Editing a nanobody against a LysM domain-containing protein

The target was a LysM domain-containing protein from Oscillospiraceae, and the binder was a 112-residue nanobody. Residues are numbered sequentially along each chain, without an antibody numbering scheme.

Target sequence: MRLKPMSYKDYIWQRNPETVTVSREKKVGSYPVPYVGNALQDLGGASRTVRGAGAFSGSGCAEEFGKLAAVFSEEGANQLILPDMAPFSAVFSSLTRKGDPRPDYIGYEFEFLEDGSAPEDESVVSDPQVYVCKAGDTLFSVAAAYGVGVDVLRDANPHIQWPDDPGVGTEVTVP

Starting design: EVQLVESGGGLVQAGGSLRLSCVASGITISNHIMAWYRQPPGNERDWVATIGKDQTVYADSVKGRFTVSRDNAKNTLYLQMNSLEPEDTATYYCWDAYKDIWGQGTLVTVSS

Here is the predicted structure of the unmutated complex.
Amino acid sequence: MRLKPMSYKDYIWQRNPETVTVSREKKVGSYPVPYVGNALQDLGGASRTVRGAGAFSGSGCAEEFGKLAAVFSEEGANQLILPDMAPFSAVFSSLTRKGDPRPDYIGYEFEFLEDGSAPEDESVVSDPQVYVCKAGDTLFSVAAAYGVGVDVLRDANPHIQWPDDPGVGTEVTVP
Amino acid sequence: EVQLVESGGGLVQAGGSLRLSCVASGITISNHIMAWYRQPPGNERDWVATIGKDQTVYADSVKGRFTVSRDNAKNTLYLQMNSLEPEDTATYYCWDAYKDIWGQGTLVTVSS
Repeated sequence: MRLKPMSYKDYIWQRNPETVTVSREKKVGSYPVPYVGNALQDLGGASRTVRGAGAFSGSGCAEEFGKLAAVFSEEGANQLILPDMAPFSAVFSSLTRKGDPRPDYIGYEFEFLEDGSAPEDESVVSDPQVYVCKAGDTLFSVAAAYGVGVDVLRDANPHIQWPDDPGVGTEVTVP
Repeated sequence: EVQLVESGGGLVQAGGSLRLSCVASGITISNHIMAWYRQPPGNERDWVATIGKDQTVYADSVKGRFTVSRDNAKNTLYLQMNSLEPEDTATYYCWDAYKDIWGQGTLVTVSS
């Protein structure tokens, strides 16, 4: 069985990192209790931390690291795809260039933090898209093409009375 | 409901070609990390290729023979398989990394 490439946003590792460690820590609060001393409280909420290391080698190593660094600089959480786990939403929280300068080798370390907030669906564009209908289009076909519910399209497009025939040139806002 | 549906599988002679389709509904797949896998009869599911926004990565066994592409207007992922060999016989699945969902698969049989 071959493992799938690690991926984050627009970057797909051509070779997976040499090490990937996934860890969890619980939050535990400490507070004083009269006549008892400090008590501990399990605060719950165990998010995953992913740390790992790898290297790029060969004449293209600087370019590959540059691509990874560009992804690191992009804001926001996204799906982290690990070679041997189901994907989950994470923030790229740390990227370190490792080792002495070498012309054909760049070591790196990275960290991702699981995003425990409400999931953000990157496949749903935050800005509305507008699709212009062609002959034969329906709200059902537009919904399928954009991966949204027909009810969502109807709610966003009250000007469309005939979902099975909106008409050539009709604008469909896709929220 | 989010769904991936593969089609285009069938029987083909060695050296032949097939084009598989994976139609997505309930999600927009443009720019998603998506992959093709295959499961040979009696074996584990094996990774074939991954496509992202600007990159495509292939398993060594299919590199140069298989090509992944995506048509955003049709919300469809494709796998073009050329120079097919009997060891390519498998059920082929598409996978969306964002939703972690699989299609039902389409059987490809390559006869010698």

The starting design met the target with its three CDR loops and its framework. Framework D46 formed a salt bridge with target R2, and W47 lay against target K4 and P5. In CDR1, T28 touched target Y146, while I33 rested on target I12 and I81. CDR2 covered target P5, D10 and I12. CDR3 reached target K4, Q79, I81, P87 and the stretch from D121 to S123.

All structures and binding outcomes here were computed, and none was measured. In each round a script edited the best design so far, called the incumbent.

Round 1 made G26->L, T28->Y, I51->V and A97->S, and predicted affinity rose. In CDR1, L26 brushed target V125, where glycine had made no steady contact. Y28 kept the contact with target Y146, added V148, and hydrogen-bonded to the backbone of P175 instead of Y146. V51 in CDR2 still only grazed target I12, and S97 in CDR3 kept alanine's backbone hydrogen bond to target Q79 and its contact with I81. The larger CDR1 side chains may have helped by covering more nonpolar surface, but no edit was isolated. This design became the incumbent.

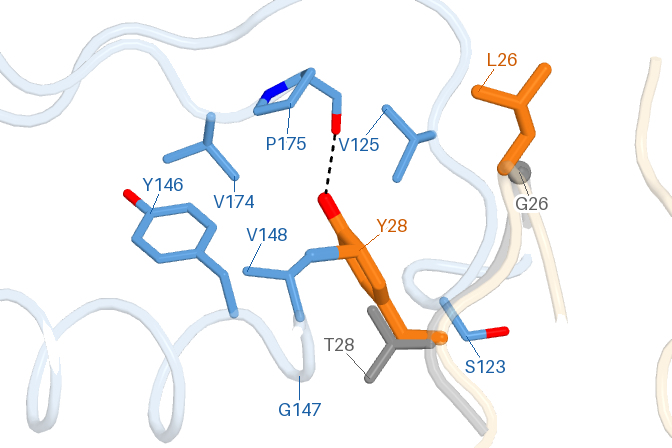
T28->Y and G26->L near target V125, Y146, V148 and P175, with old side chains gray, new ones orange and target residues blue. These views use one predicted model apiece and draw its polar contacts as dashes; the text follows the consensus of the predictions, so the two can differ.

Round 2 tried Y28->W, I33->L, S97->G and Y98->I. Predicted affinity stayed about level, so the incumbent stood. W28 traded tyrosine's partners for target V125, and L33 touched target S7, I12 and I81 as isoleucine had. G97 only skimmed the surface, while framework Y37 gained contact with target K4. I98 kept the packing and backbone hydrogen bond at target Q79, suggesting that these did not require an aromatic ring.

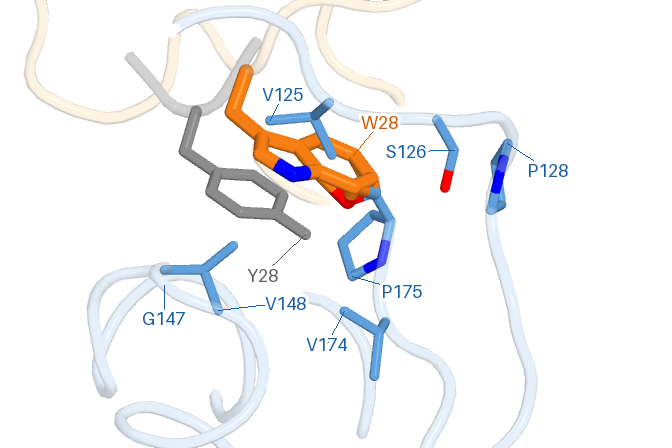
Y28->W with target V125, V148 and P175.

Round 3 combined A59->W in CDR2 with S97->V, Y98->N and D100->I in CDR3. The variant was expected to be a much weaker binder and was dropped. It could not be placed reliably, so its contacts were unknown. A59 had made no steady contact, but the other positions had faced target Q79, I81 and P87. A branched valine might have crowded that patch, though any of the edits could have been responsible.

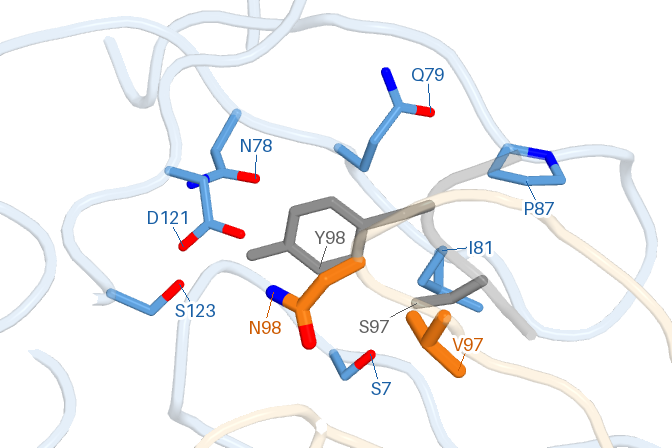
S97->V and Y98->N with target Q79, I81 and P87.

Round 4 changed only G52->K, and predicted affinity fell sharply. This CDR2 glycine had just grazed target I12, and the lysine variant had no dependable pose. A long, charged side chain may not have fitted there, or the loop may have needed glycine's backbone freedom. The edit was discarded.

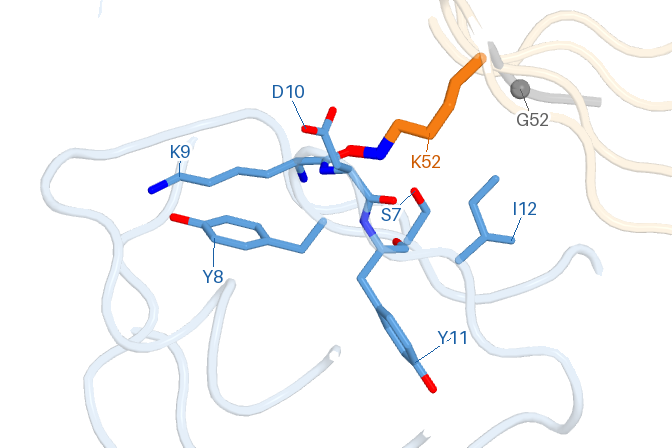
G52->K beside target D10, Y11 and I12.

In round 5, L26->E, S30->T, S97->D and D100->R gave a far weaker predicted binder, which was set aside. No convincing complex emerged. L26 had only brushed target V125, and S30 had no steady partner. D97 would have put a charge against hydrophobic target I81, and R100 a long side chain beside P87. Either could have been costly, but their effects were not separated.

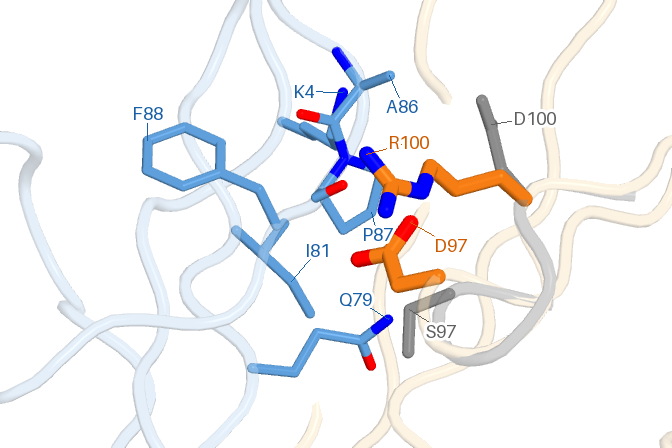
S97->D and D100->R on the earlier pose, near target Q79, I81 and P87.

Round 6 tested S97->R alone. Predicted affinity dropped steeply, and the incumbent stayed. Serine had sat against target I81 with its backbone bonded to Q79, whereas the arginine variant found no reliable placement. The likely inference was that this site could not take so large and charged a residue.

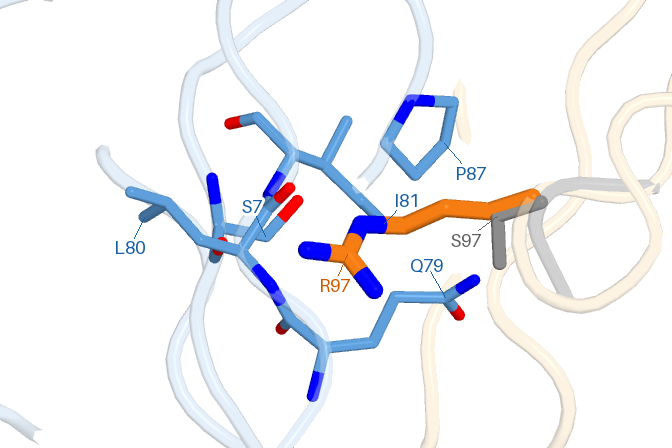
S97->R on the earlier pose, beside target Q79, I81 and P87.

Round 7 made L26->K, which left predicted affinity essentially unchanged. A glancing contact with target V125 gave way to an equally light one with D127, with no salt bridge despite the opposite charges. This side chain seemed to matter little, and leucine was retained.

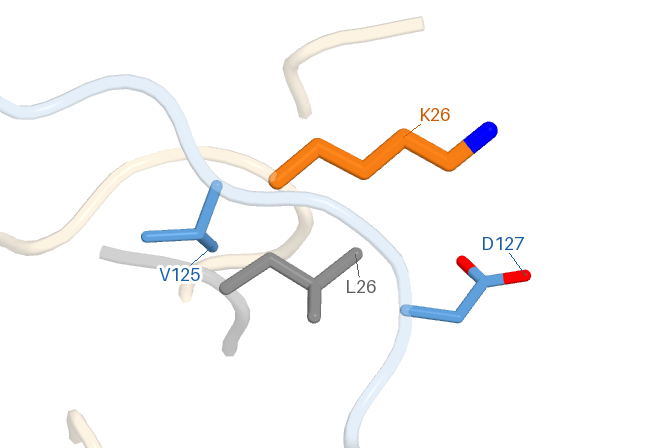
L26->K near target V125 and D127.

Round 8 brought W95->L in CDR3, and the result was expected to be a stronger binder. Tryptophan had pressed on target K4 and P87, while leucine only grazed K4. The pose shifted, bringing binder D46 against target M1 and breaking the backbone hydrogen bond from binder S97 to target Q79. The contacts alone did not explain the gain, though removing the bulky ring may have let the nanobody settle better. This variant became the incumbent.

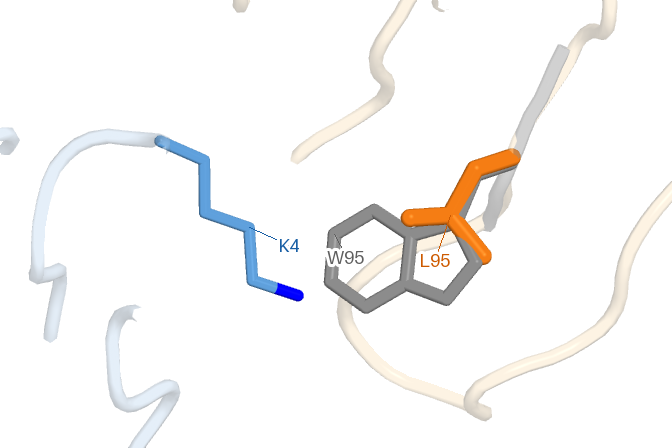
W95->L beside target K4, with the old binder laid onto the new pose.

With V51->I, S97->A and D100->N in round 9, predicted affinity went up. Restoring I51 left the faint contact with target I12 as it was. A97 touched target K4 as well as I81, and neutral N100 lay on target A86 as well as P87. As the pose moved, binder D46 left target M1 and formed a salt bridge with R2, while binder Y37 and W47 hydrogen-bonded to the backbones of target K4 and R2, respectively. A closer framework fit may explain the gain, which could not be assigned to one edit. All three were carried forward.

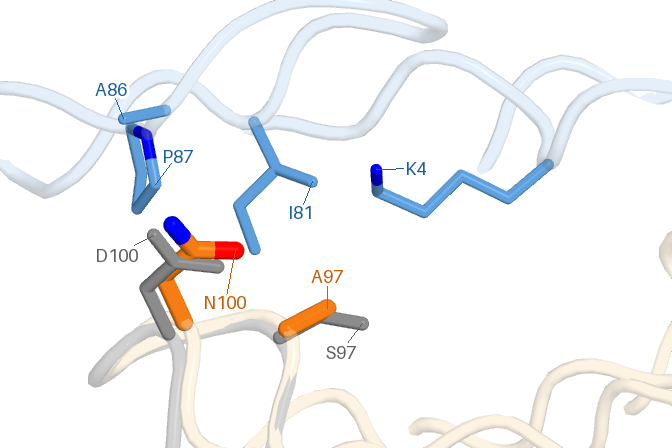
S97->A and D100->N with target K4, I81, A86 and P87.

Round 10 introduced L26->W, I33->P and V57->F. The variant was predicted to bind far more weakly and was not kept. Its pose was too uncertain to read. In the incumbent, L26 shared a backbone hydrogen bond with target V125, I33 rested on target I12 and I81, and V57 on target P5 and I12. Proline may have distorted the backbone, or the aromatic rings may have been too large.

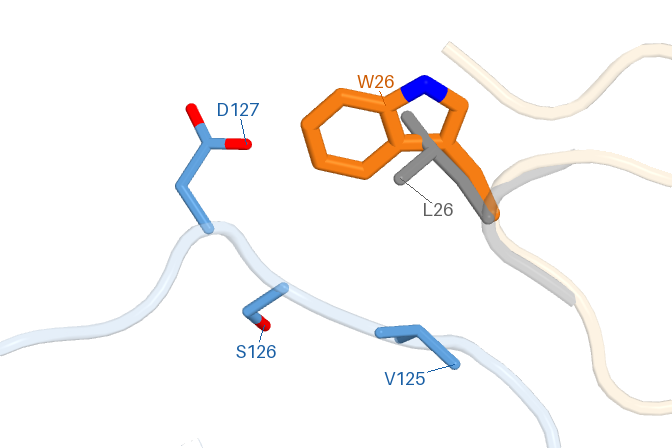
L26->W on the earlier pose, near target V125, S126 and D127.

Round 11 applied Y28->F, G52->D, V57->Y and A97->G, and predicted affinity fell a long way. The variant had no trustworthy pose and was abandoned. Y28 had by now been bonding to target S123 through its backbone, which phenylalanine could also do. Replacing G52, enlarging V57 and removing the methyl that touched target K4 and I81 seemed likelier causes, though none was singled out.

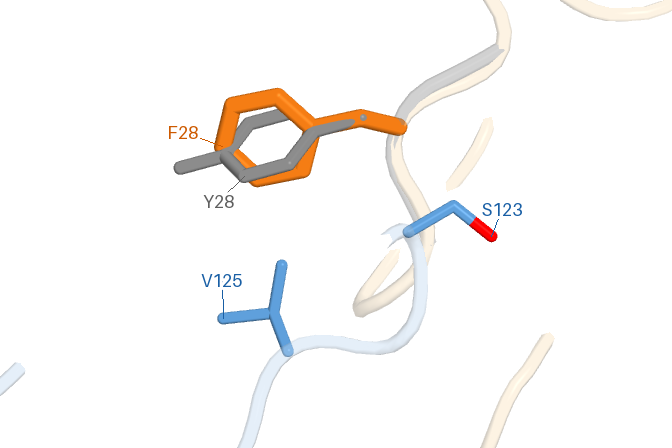
Y28->F on the earlier pose, beside target S123 and V125.

Round 12 paired I27->Q and I33->K in CDR1 with K99->H in CDR3. A much weaker binder was predicted, leaving the incumbent in place. No pose was reliable. I27 had lain on target S123 and V124, I33 on target I12 and I81, and K99 had formed a salt bridge with target D121. Making the isoleucine sites polar and replacing lysine with a mostly neutral histidine plausibly undermined these contacts.

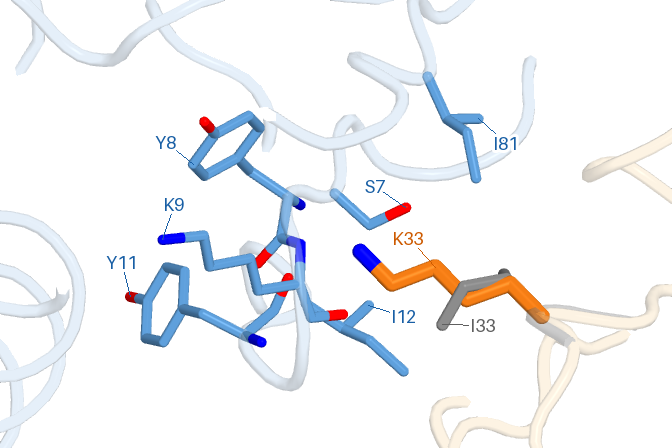
I33->K on the earlier pose, near target S7, I12 and I81.

Round 13 made A59->L, L95->A, Y98->T and N100->T. Predicted affinity declined heavily, and the edits were dropped. L59 packed more fully on target R2, and the shifted binder gained contacts with target M1. However, A95 lost target K4, T98 lost Q79, and T100 lost A86 and P87. CDR1 also gave up contacts with target S123 and V124. The gains at the target's N-terminus apparently could not offset these losses.

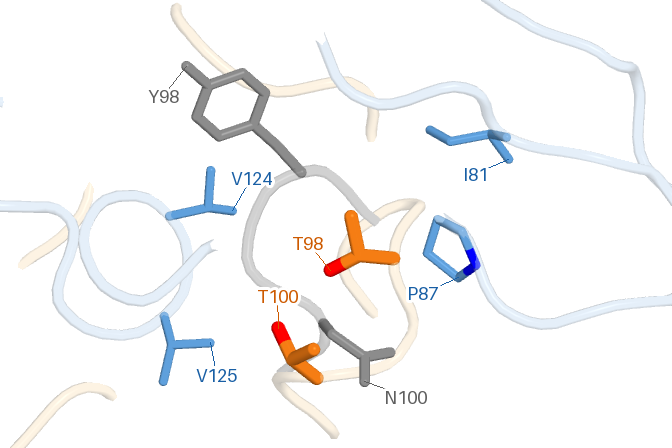
Y98->T and N100->T near target I81 and P87, with the old binder laid onto the new pose.

After K53->R, A97->L and Y98->Q in round 14, the design was expected to be a far weaker binder and was passed over. In CDR2, R53 formed a salt bridge with target D10, which lysine had only packed against. L97 still touched target K4 and I81, and Q98 kept the backbone bond to target Q79 but lost the packing. The pose shifted, and binder Y37 lost its hydrogen bond to target K4, L95 left K4, and N100 left A86. The larger L97 may have pushed these neighbours away.

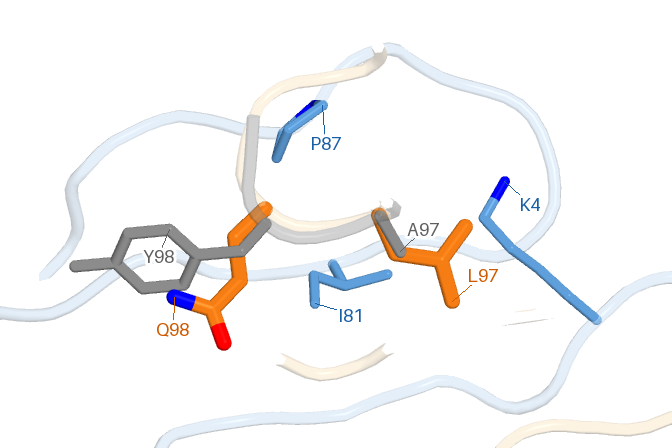
Y98->Q and A97->L near target K4, I81 and P87, with the old binder laid onto the new pose.

Round 15 tried I27->Q, L95->Q and Y98->E, and predicted affinity was much lower. E98 preserved the contacts with target Q79, but Q27 left target S123 and V124, and Q95 only brushed K4. In the altered pose, binder Y28 and H32 lost their hydrogen bonds to target S123, and Y37 its bond to K4. Glutamine seemed a poor substitute at one or both aliphatic sites. The incumbent held.

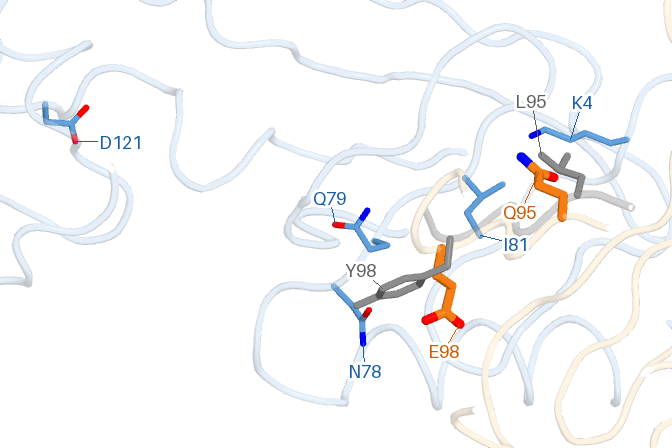
Y98->E and L95->Q with target K4, Q79 and I81.

Round 16 combined I27->V, L95->F and K99->N. Predicted affinity fell markedly, and the variant was rejected. Without a credible pose, the cause remained open. Valine offered less surface to target S123 and V124, phenylalanine returned a ring to the site facing K4, and asparagine could not form the salt bridge with D121.

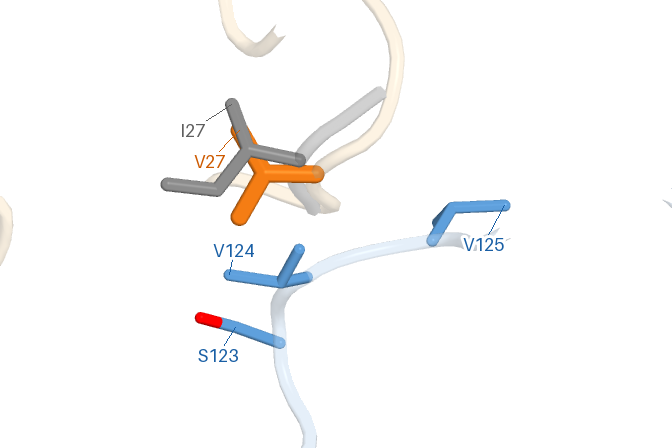
I27->V on the earlier pose, near target S123, V124 and V125.

The best design overall came from round 9 and carried G26->L, T28->Y, W95->L and D100->N, with positions 51 and 97 back at their starting residues. Its modelled interface was confident, and it was expected to be a far stronger binder than the start.

Final design: EVQLVESGGGLVQAGGSLRLSCVASLIYISNHIMAWYRQPPGNERDWVATIGKDQTVYADSVKGRFTVSRDNAKNTLYLQMNSLEPEDTATYYCLDAYKNIWGQGTLVTVSS

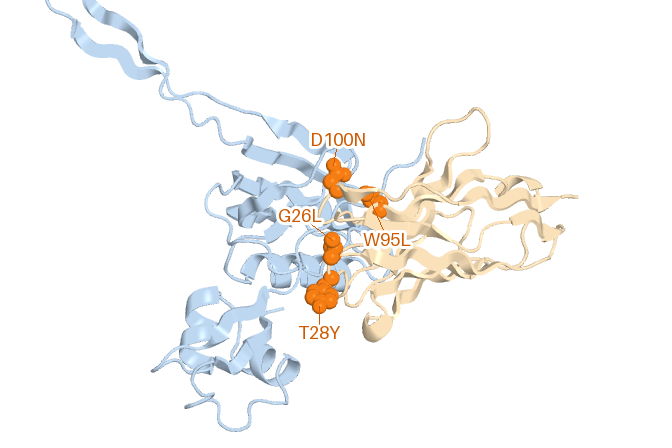
The whole final complex, with the target pale blue, the binder pale orange and side chains that differ from the start as orange spheres.

The predictions favored a binder that held the target's N-terminal stretch, R2 to P5, with its framework: acidic D46 against R2, and aromatic Y37 and W47 supplying packing and hydrogen bonds to the target backbone. Aliphatic binder residues I33 and V57 covered target I12, with I81 and P5 on either side. In CDR1, hydrophobic I27 and hydrogen bonds from L26, Y28 and H32 held target S123 to V125, although the side chain at 26 appeared to have some latitude.

In CDR3, the predictions favored leucine over tryptophan at 95 beside target K4, and a small residue at 97 against I81. The best design also had Y98 bonded through its backbone to target Q79, positive K99 opposite D121, and neutral N100 over A86 and P87. The clearest things to avoid were lysine in place of G52 and arginine at 97, each of which alone sharply lowered predicted affinity. Polar residues at 27 and 33, aromatic rings at 57 and loss of the charge at 99 also looked unfavorable, but were seen only alongside other edits.